# Design review: a minibinder for a UBX domain-containing protein

An exposed beta sheet poses a mixed chemical problem: nonpolar side chains lie beside charged ones, and any polar group that a binder covers needs a partner to replace the water it loses. This site, on a UBX domain-containing protein from Actinomycetes, combines such strands with loops and a helix.

Target sequence: MTAGEHTSTTVTEIDLIEVDETVGHDERERRRARSYTVEVRTPAGFEALFRVHPDELVEKLATQAERHFVNKGELAPGNYRLELLKDGTTVPLTPSATLRDSGVTAGAVCALVVADPQVDG

Starting minibinder, 79 residues: SEGEVDGDEGAAGIDLLDDEEFEEDLNFIIRRLLEAGPRLSVLSEATQRRMARRAARRSPALARRFRRALAIQRAKRAQ

Computed backbone of the complex, before any changes:
């Protein structure tokens, strides 16, 4: 009974992360030229792939990932930060740093965690 | 700085990573499709087709690996 599977098959699951809406058309085109794929995970284990640019800020990816998962009902709205999964450990990322400076390169896997302004170390 | 050809391809469909970077990026996606559970969010169908076409320009084998990984992921989601 597969004939009924013709409805909506997919929704865009990976978005290109844009730095700023005020950025002009030319700058947006240059950023897309160097985009690559990373993975982000939620605390509950949901996963998604994102198209990013190395000059994007960590906080922008965190915000876009949160929005994506929240819209799918996979994450509660909140204040999140990213950690980079590297060699079996996690490294907290600085929100105002670029993805490049944070070591978030092609194929990187990051995790969203609840941001704790009191004890964030 | 070079006169690179950015043509009439859609901006979202053009990833001007060099060939090595593109292949690494695609291999990562392939690995994730094969290893992940059925809840992995994946690329839109339009993006999948564009990446498969770019993969085929690199090699037919790469395109086949990508398409196979996509088929496996779809089968997981159908369960």
């Amino acid at each position: 009974m597969t004939a009924g599977e013709h409805t909506s098959t997919t929704v865009t699951e990976i978005d290109l992360i844009e730095v700023d809406e005020t950025v002009g058309h030319d700058e947006r085109e240059r950023r897309r030229a160097r985009s690559y794929t990373v993975e982000v995970r939620t605390p509950a284990g949901f996963e998604a792939l994102f198209r990013v640019h190395p000059d994007e800020l960590v906080e922008k990816l965190a915000t876009q990932a949160e929005r994506h998962f929240v819209n799918k009902g996979e994450l509660a709205p909140g204040n999140y930060r990213l950690e980079l999964l590297k060699d079996g450990t996690t490294v907290p990322l600085t929100p105002s740093a670029t993805l490049r400076d944070s070591g978030v390169t092609a194929g990187a896997v990051c995790a969203l965690v609840v941001a704790d302004p009191q004890v964030d170390g | 700085s070079e006169g690179e050809v950015d043509g009439d391809e859609g901006a979202a469909g053009i990833d001007l990573l060099d060939d090595e970077e593109f292949e690494e990026d695609l291999n990562f996606i392939i690995r994730r499709l094969l290893e992940a559970g059925p809840r992995l969010s994946v690329l839109s169908e339009a993006t999948q087709r564009r990446m498969a076409r770019r993969a085929a320009r690199r090699s037919p084998a790469l395109a086949r690996r990508f398409r196979r990984a996509l088929a496996i992921q779809r089968a997981k989601r159908a369960q």

Every structure and outcome here is computed, and none is measured in an assay. Each mutant carries substitutions in the template, meaning the best binder design so far.

## The second helix and its flanking loops

The first mutant changes leucine 16 to histidine, leucine 17 to tyrosine, phenylalanine 28 to glutamate and alanine 36 to leucine, and is predicted to be a weaker binder than the template. In the template, the two loop leucines rest on target Ala33 and Arg34, binder Phe28 lies against target Thr37 and Gly107, and binder Ala36 grazes target Glu47. The mutant cannot be placed reliably. Lost nonpolar packing is a plausible cause, but no single substitution can be blamed.

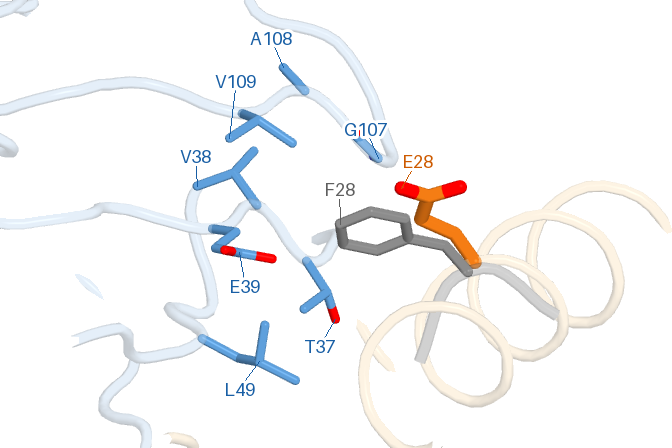
Phenylalanine 28 to glutamate is overlaid on the template pose, with the old side chain gray, the new one orange and target residues, including Thr37, Glu39 and Gly107, blue. Only one of the repeated predictions is pictured each time, with dashes for its possible hydrogen bonds; a bond that most other predictions lack is treated as absent in the text.

Think of leucine 43 to phenylalanine as a large upgrade to predicted binding. This loop leucine only brushes target Glu13, whereas the ring settles against target Leu49 and Arg51. The pose shifts, bringing binder Thr47 and Met51 against target Arg51, and Thr47 also hydrogen-bonds to target Asp15. A broad aromatic face probably suits both the leucine and the long arginine side chain. Phe43 enters the template.

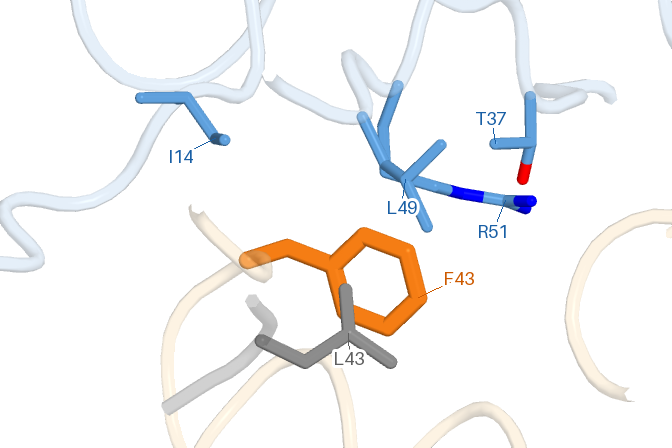
Leucine 43 to phenylalanine is shown with target Thr37, Leu49 and Arg51.

With isoleucine 29 to phenylalanine, the binder is expected to rank far below the template. Binder Ile29, on the second helix, sits against target Thr37, and the mutant has no dependable pose. The space beside that threonine may be too small for a ring.

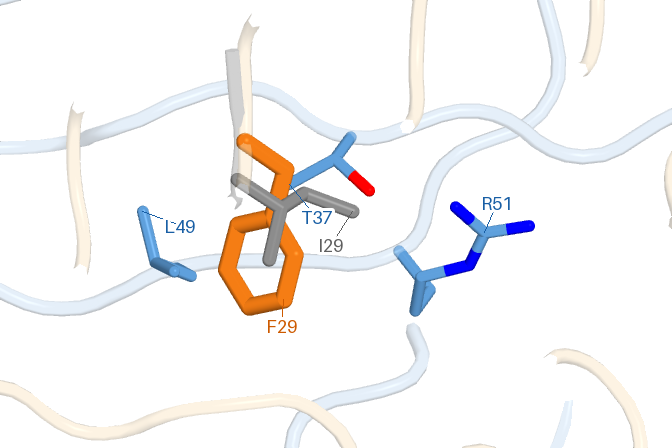
Isoleucine 29 to phenylalanine is overlaid on the template pose near target Thr37, Leu49 and Arg51.

As a variant of the template, arginine 32 to glutamate with methionine 51 to leucine is a weaker binder in the prediction. Binder Arg32 forms salt bridges with target Glu39 and Glu47, which a glutamate would probably repel. The mutant docks differently, with its Glu32 at target Tyr36 and Thr37, and binder position 51 moves from target Arg51 to Leu49. The charge reversal is the likelier cause, though it is not isolated.

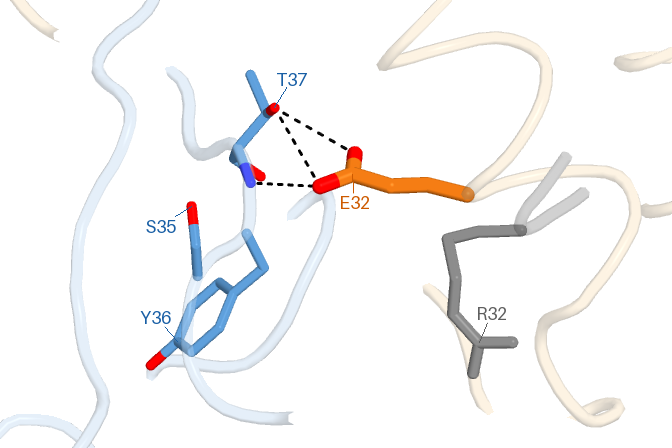
Arginine 32 to glutamate appears in the mutant pose beside target Ser35, Tyr36 and Thr37.

Think of phenylalanine 28 to alanine plus serine 41 to glutamate as a downgrade to modelled binding. Binder Ser41 pairs its backbone with target Glu47 and Leu49, much as an extra strand would, and hydrogen-bonds to target His68 and Lys72. The mutant adopts another pose, with its Glu41 at target Leu85 and Gly88 and its Ala28 lacking any lasting contact. Either substitution could have dislodged the binder.

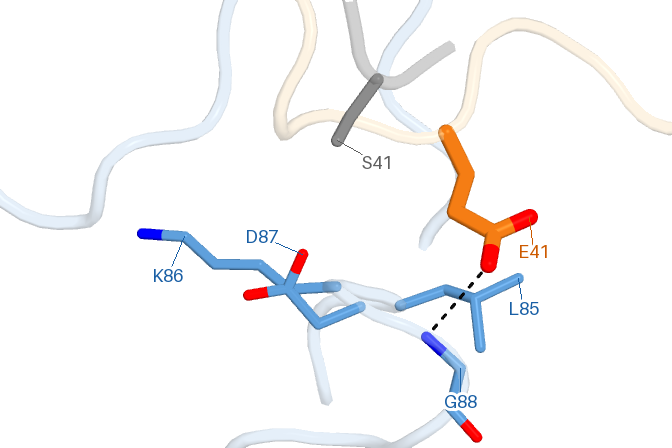
Serine 41 to glutamate appears in the mutant pose beside target Leu85 and Gly88.

## The amino-terminal segment and polar contacts

With glycine 7 to methionine and alanine 36 to arginine, the mutant is predicted to rank above the template as a binder. Binder Gly7, in the first helix, has no steady partner, but methionine reaches target Phe50 and His68. Binder Arg36 turns a glancing contact with target Glu47 into a salt bridge, despite the like charge of target Arg41 nearby. As the pose shifts, binder Arg32 gives up its own bridge to that glutamate, and binder Arg39 bonds to the target backbone at Ala44 and Glu47. Both substitutions may help, and both are kept.

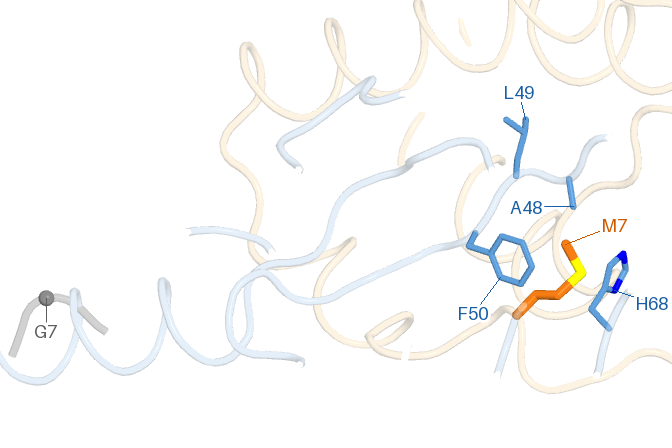
Glycine 7 to methionine is shown with target Leu49, Phe50 and His68.

The mutant combining glycine 13 to aspartate, leucine 16 to aspartate, glutamine 48 to leucine and alanine 63 to tyrosine is computed to be a stronger binder. Binder Asp13 hydrogen-bonds to target Ser35, which the glycine hardly reaches, while position 16 leaves target Ala33. Binder positions 48 and 63 have no stable target contact before or after. Elsewhere, binder Gly3, Met7 and Glu9 gain contacts with target His68, Leu49 and Gln64, respectively, suggesting a better-seated amino-terminal segment. All four substitutions carry forward.

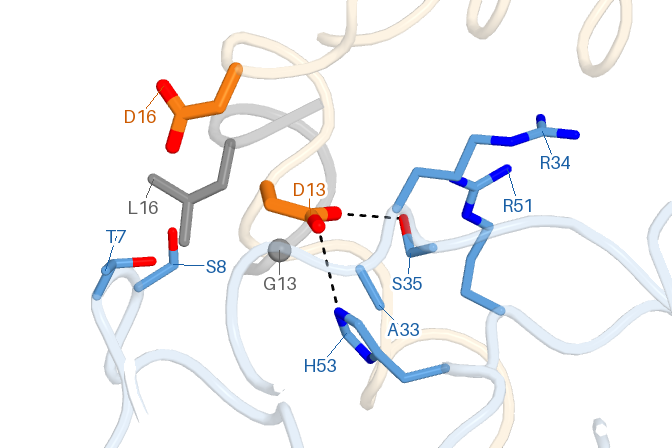
Glycine 13 to aspartate and leucine 16 to aspartate are shown with target Ala33, Arg34 and Ser35.

Think of glutamate 9 to glutamine with aspartate 25 to isoleucine as a large predicted downgrade. Binder Glu9 hydrogen-bonds to target Gln64, while binder Asp25 bonds to the backbone and side chain of target Thr37 and forms a salt bridge with target Arg51. No reliable pose emerges for the mutant. An isoleucine side chain can make none of these bonds, so it is the more likely culprit.

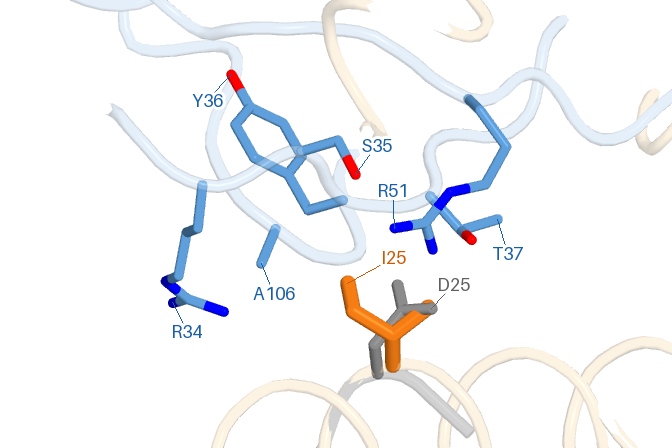
Aspartate 25 to isoleucine is overlaid on the template pose near target Tyr36, Thr37 and Arg51.

## The target's strands and the loop at its Arg34

With serine 41 to glutamine and phenylalanine 43 to tyrosine, the binder is expected to rank below the template. Binder Gln41 retains backbone pairing and reaches target Lys72 and Glu74, while Tyr43 keeps the ring's packing and adds a hydrogen bond to target Thr37. However, binder Met7 and Arg32 both lose target Leu49, and binder Arg39 loses its bond to target Ala44. The new polar contacts may not repay that disturbance.

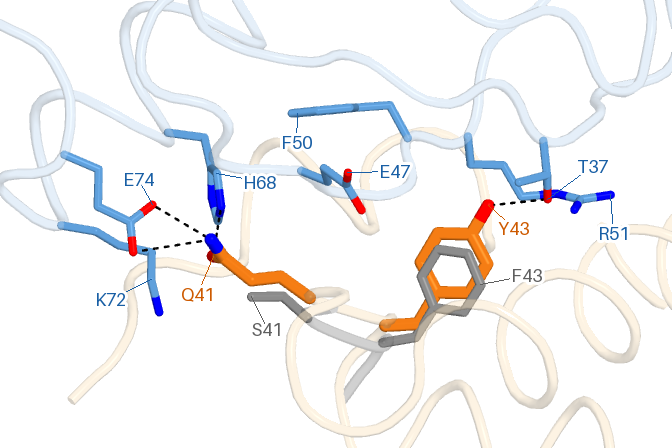
Serine 41 to glutamine and phenylalanine 43 to tyrosine are shown with target Thr37, Arg51, His68 and Glu74.

As a variant of the template, alanine 11 to glycine with glutamate 21 to arginine is predicted to be about as effective a binder. Binder position 11 loosens from target Arg51, and position 21 loses its salt bridge with target Arg34. Binder Asp13 and Leu17 gain packing on target Ala33, while contacts with target Arg67 and His68 are lost. The bridge to Arg34 appears dispensable, and the template stays unchanged.

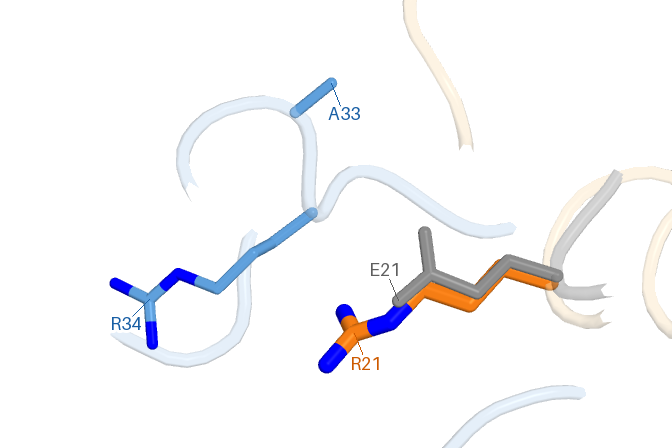
Glutamate 21 to arginine is shown with target Ala33 and Arg34.

Think of phenylalanine 28 to alanine, now alone, as a large downgrade to computed binding. The ring covers target Thr37 and Gly107, and without it the binder finds no trustworthy pose. A methyl group presumably cannot fill the space over these small residues, a reading consistent with both earlier mutants that remove this ring.

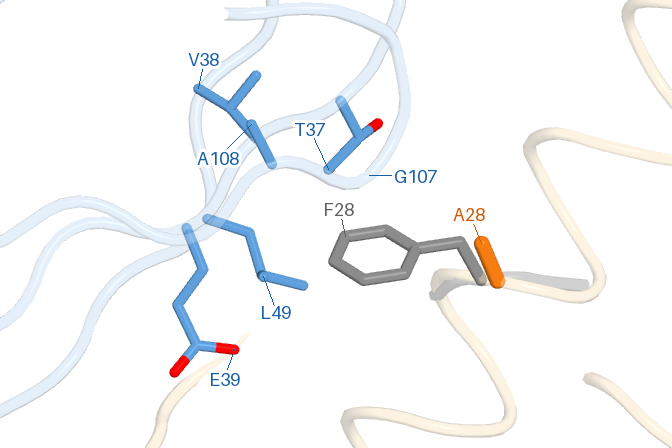
Phenylalanine 28 to alanine is overlaid on the template pose near target Thr37, Val38 and Gly107.

With glutamate 21 to asparagine and glutamine 73 to tyrosine, the binder ranks above the template in the prediction. Binder Asn21 gives up the bridge to target Arg34, and position 73, on the fourth helix, has no persistent contact in either form. Binder Asp13 and Leu17 settle onto target Ala33, and Asp13 bonds to the backbone of target Arg34. Similar packing appears in the neutral Arg21 mutant, so the contacts explain this gain only in part. Both substitutions join the template.

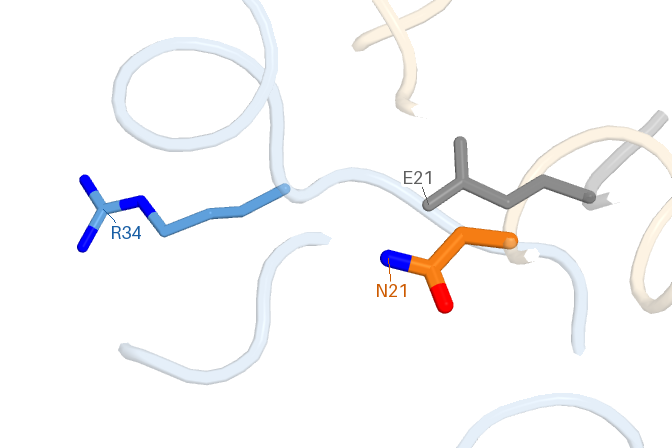
Glutamate 21 to asparagine is shown with target Arg34.

## The surface around target Leu49, Phe50 and His68

The mutant with isoleucine 14 to valine and phenylalanine 43 to proline is modelled as a much weaker binder. Binder position 14 loses only a faint contact with target Arg51. Binder Phe43 spans target Thr37, Leu49, Phe50 and Arg51, whereas proline keeps just Leu49 and Arg51. The pose shifts, and binder Met7 leaves target Phe50 and His68. Proline's smaller surface and constrained backbone could both contribute.

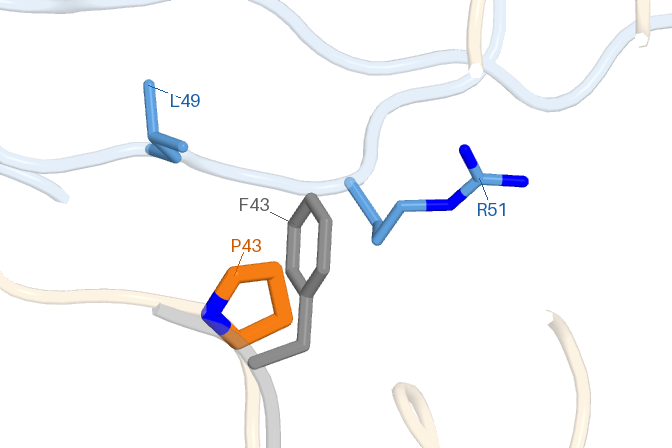
Phenylalanine 43 to proline is shown with target Leu49 and Arg51.

Think of methionine 7 to leucine plus isoleucine 29 to leucine as a severe downgrade to expected binding. Binder Met7 lies against target Leu49, Phe50 and His68 and pairs its backbone with target Arg51, while binder Ile29 meets target Thr37. The mutant's placement is uncertain. Both substitutions preserve hydrophobicity, so shape probably matters at one or both positions.

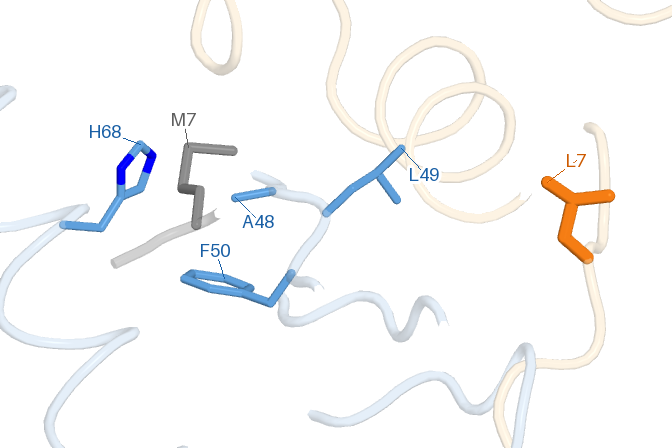
Methionine 7 to leucine is overlaid on the template pose near target Leu49, Phe50 and His68.

With alanine 11 to aspartate, aspartate 16 to glutamine, phenylalanine 28 to tyrosine and phenylalanine 43 to tyrosine, the binder is predicted to rank far below the template. Binder positions 11 and 16 lose only marginal contacts. In the shifted pose, binder Tyr28 misses target Val38, Tyr43 misses target Thr37 and Arg51, and Met7 loses its backbone pairing. The added hydroxyls may fit poorly, although neither is tested alone.

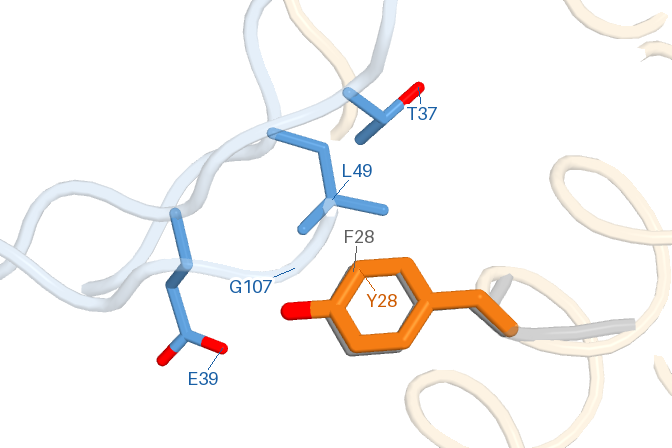
Phenylalanine 28 to tyrosine is shown with target Thr37, Glu39, Leu49 and Gly107.

As a variant of the template, leucine 17 to aspartate with serine 41 to glutamine is computed to be a far weaker binder. Binder Asp17 loses the leucine's packing on target Ala33 and Arg34. Binder Gln41 again reaches target Glu74, but the pose shifts, parting binder Met7 from target Phe50 and breaking the bridge from binder Asp6 to target Arg67. Lost loop packing and extra bulk at position 41 are both plausible causes.

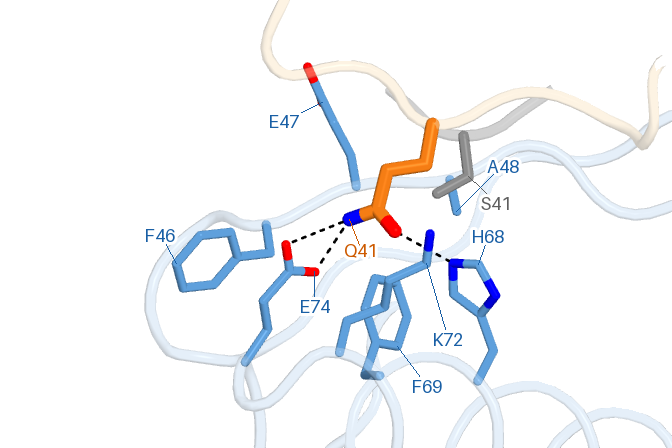
Serine 41 to glutamine is shown with target Glu47, Ala48, His68 and Glu74.

## The whole interface

The best design is the template established by Asn21 and Tyr73, which also carries the substituted Met7, Asp13, Asp16, Arg36, Phe43, Leu48 and Tyr63. It is predicted to bind far better than the starting design, with a confidently modelled interface.

Final sequence: SEGEVDMDEGAADIDDLDDENFEEDLNFIIRRLLERGPRLSVFSEATLRRMARRAARRSPALYRRFRRALAIYRAKRAQ

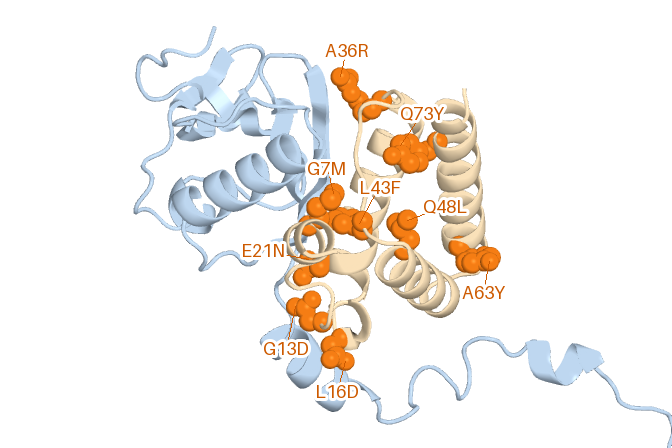
The final complex shows the target in pale blue and the binder in pale orange, with side chains that differ from the start as orange spheres.

The predictions favor phenylalanine at binder position 28, over target Thr37 and Gly107, and at 43, across target Leu49, Phe50 and Arg51, along with isoleucine at 29. Single substitutions support these three choices.

With less certainty, combined substitutions favor a flexible methionine at binder position 7 against target Phe50 and His68, leucine at 17 against target Ala33 and Arg34, and a small serine at 41, where the backbones pair. They also favor aspartates at 13 and 25, for target Ser35 and for target Thr37 and Arg51, and arginines at 32 and 36, facing target Glu39 and Glu47. Binder position 21 appears to need no salt bridge.

The predictions argue against removing either phenylalanine ring or putting one at position 29. More tentatively, they disfavor tyrosine at 28 or 43, longer side chains at 41, a nonpolar residue at 25 and an acid at 32.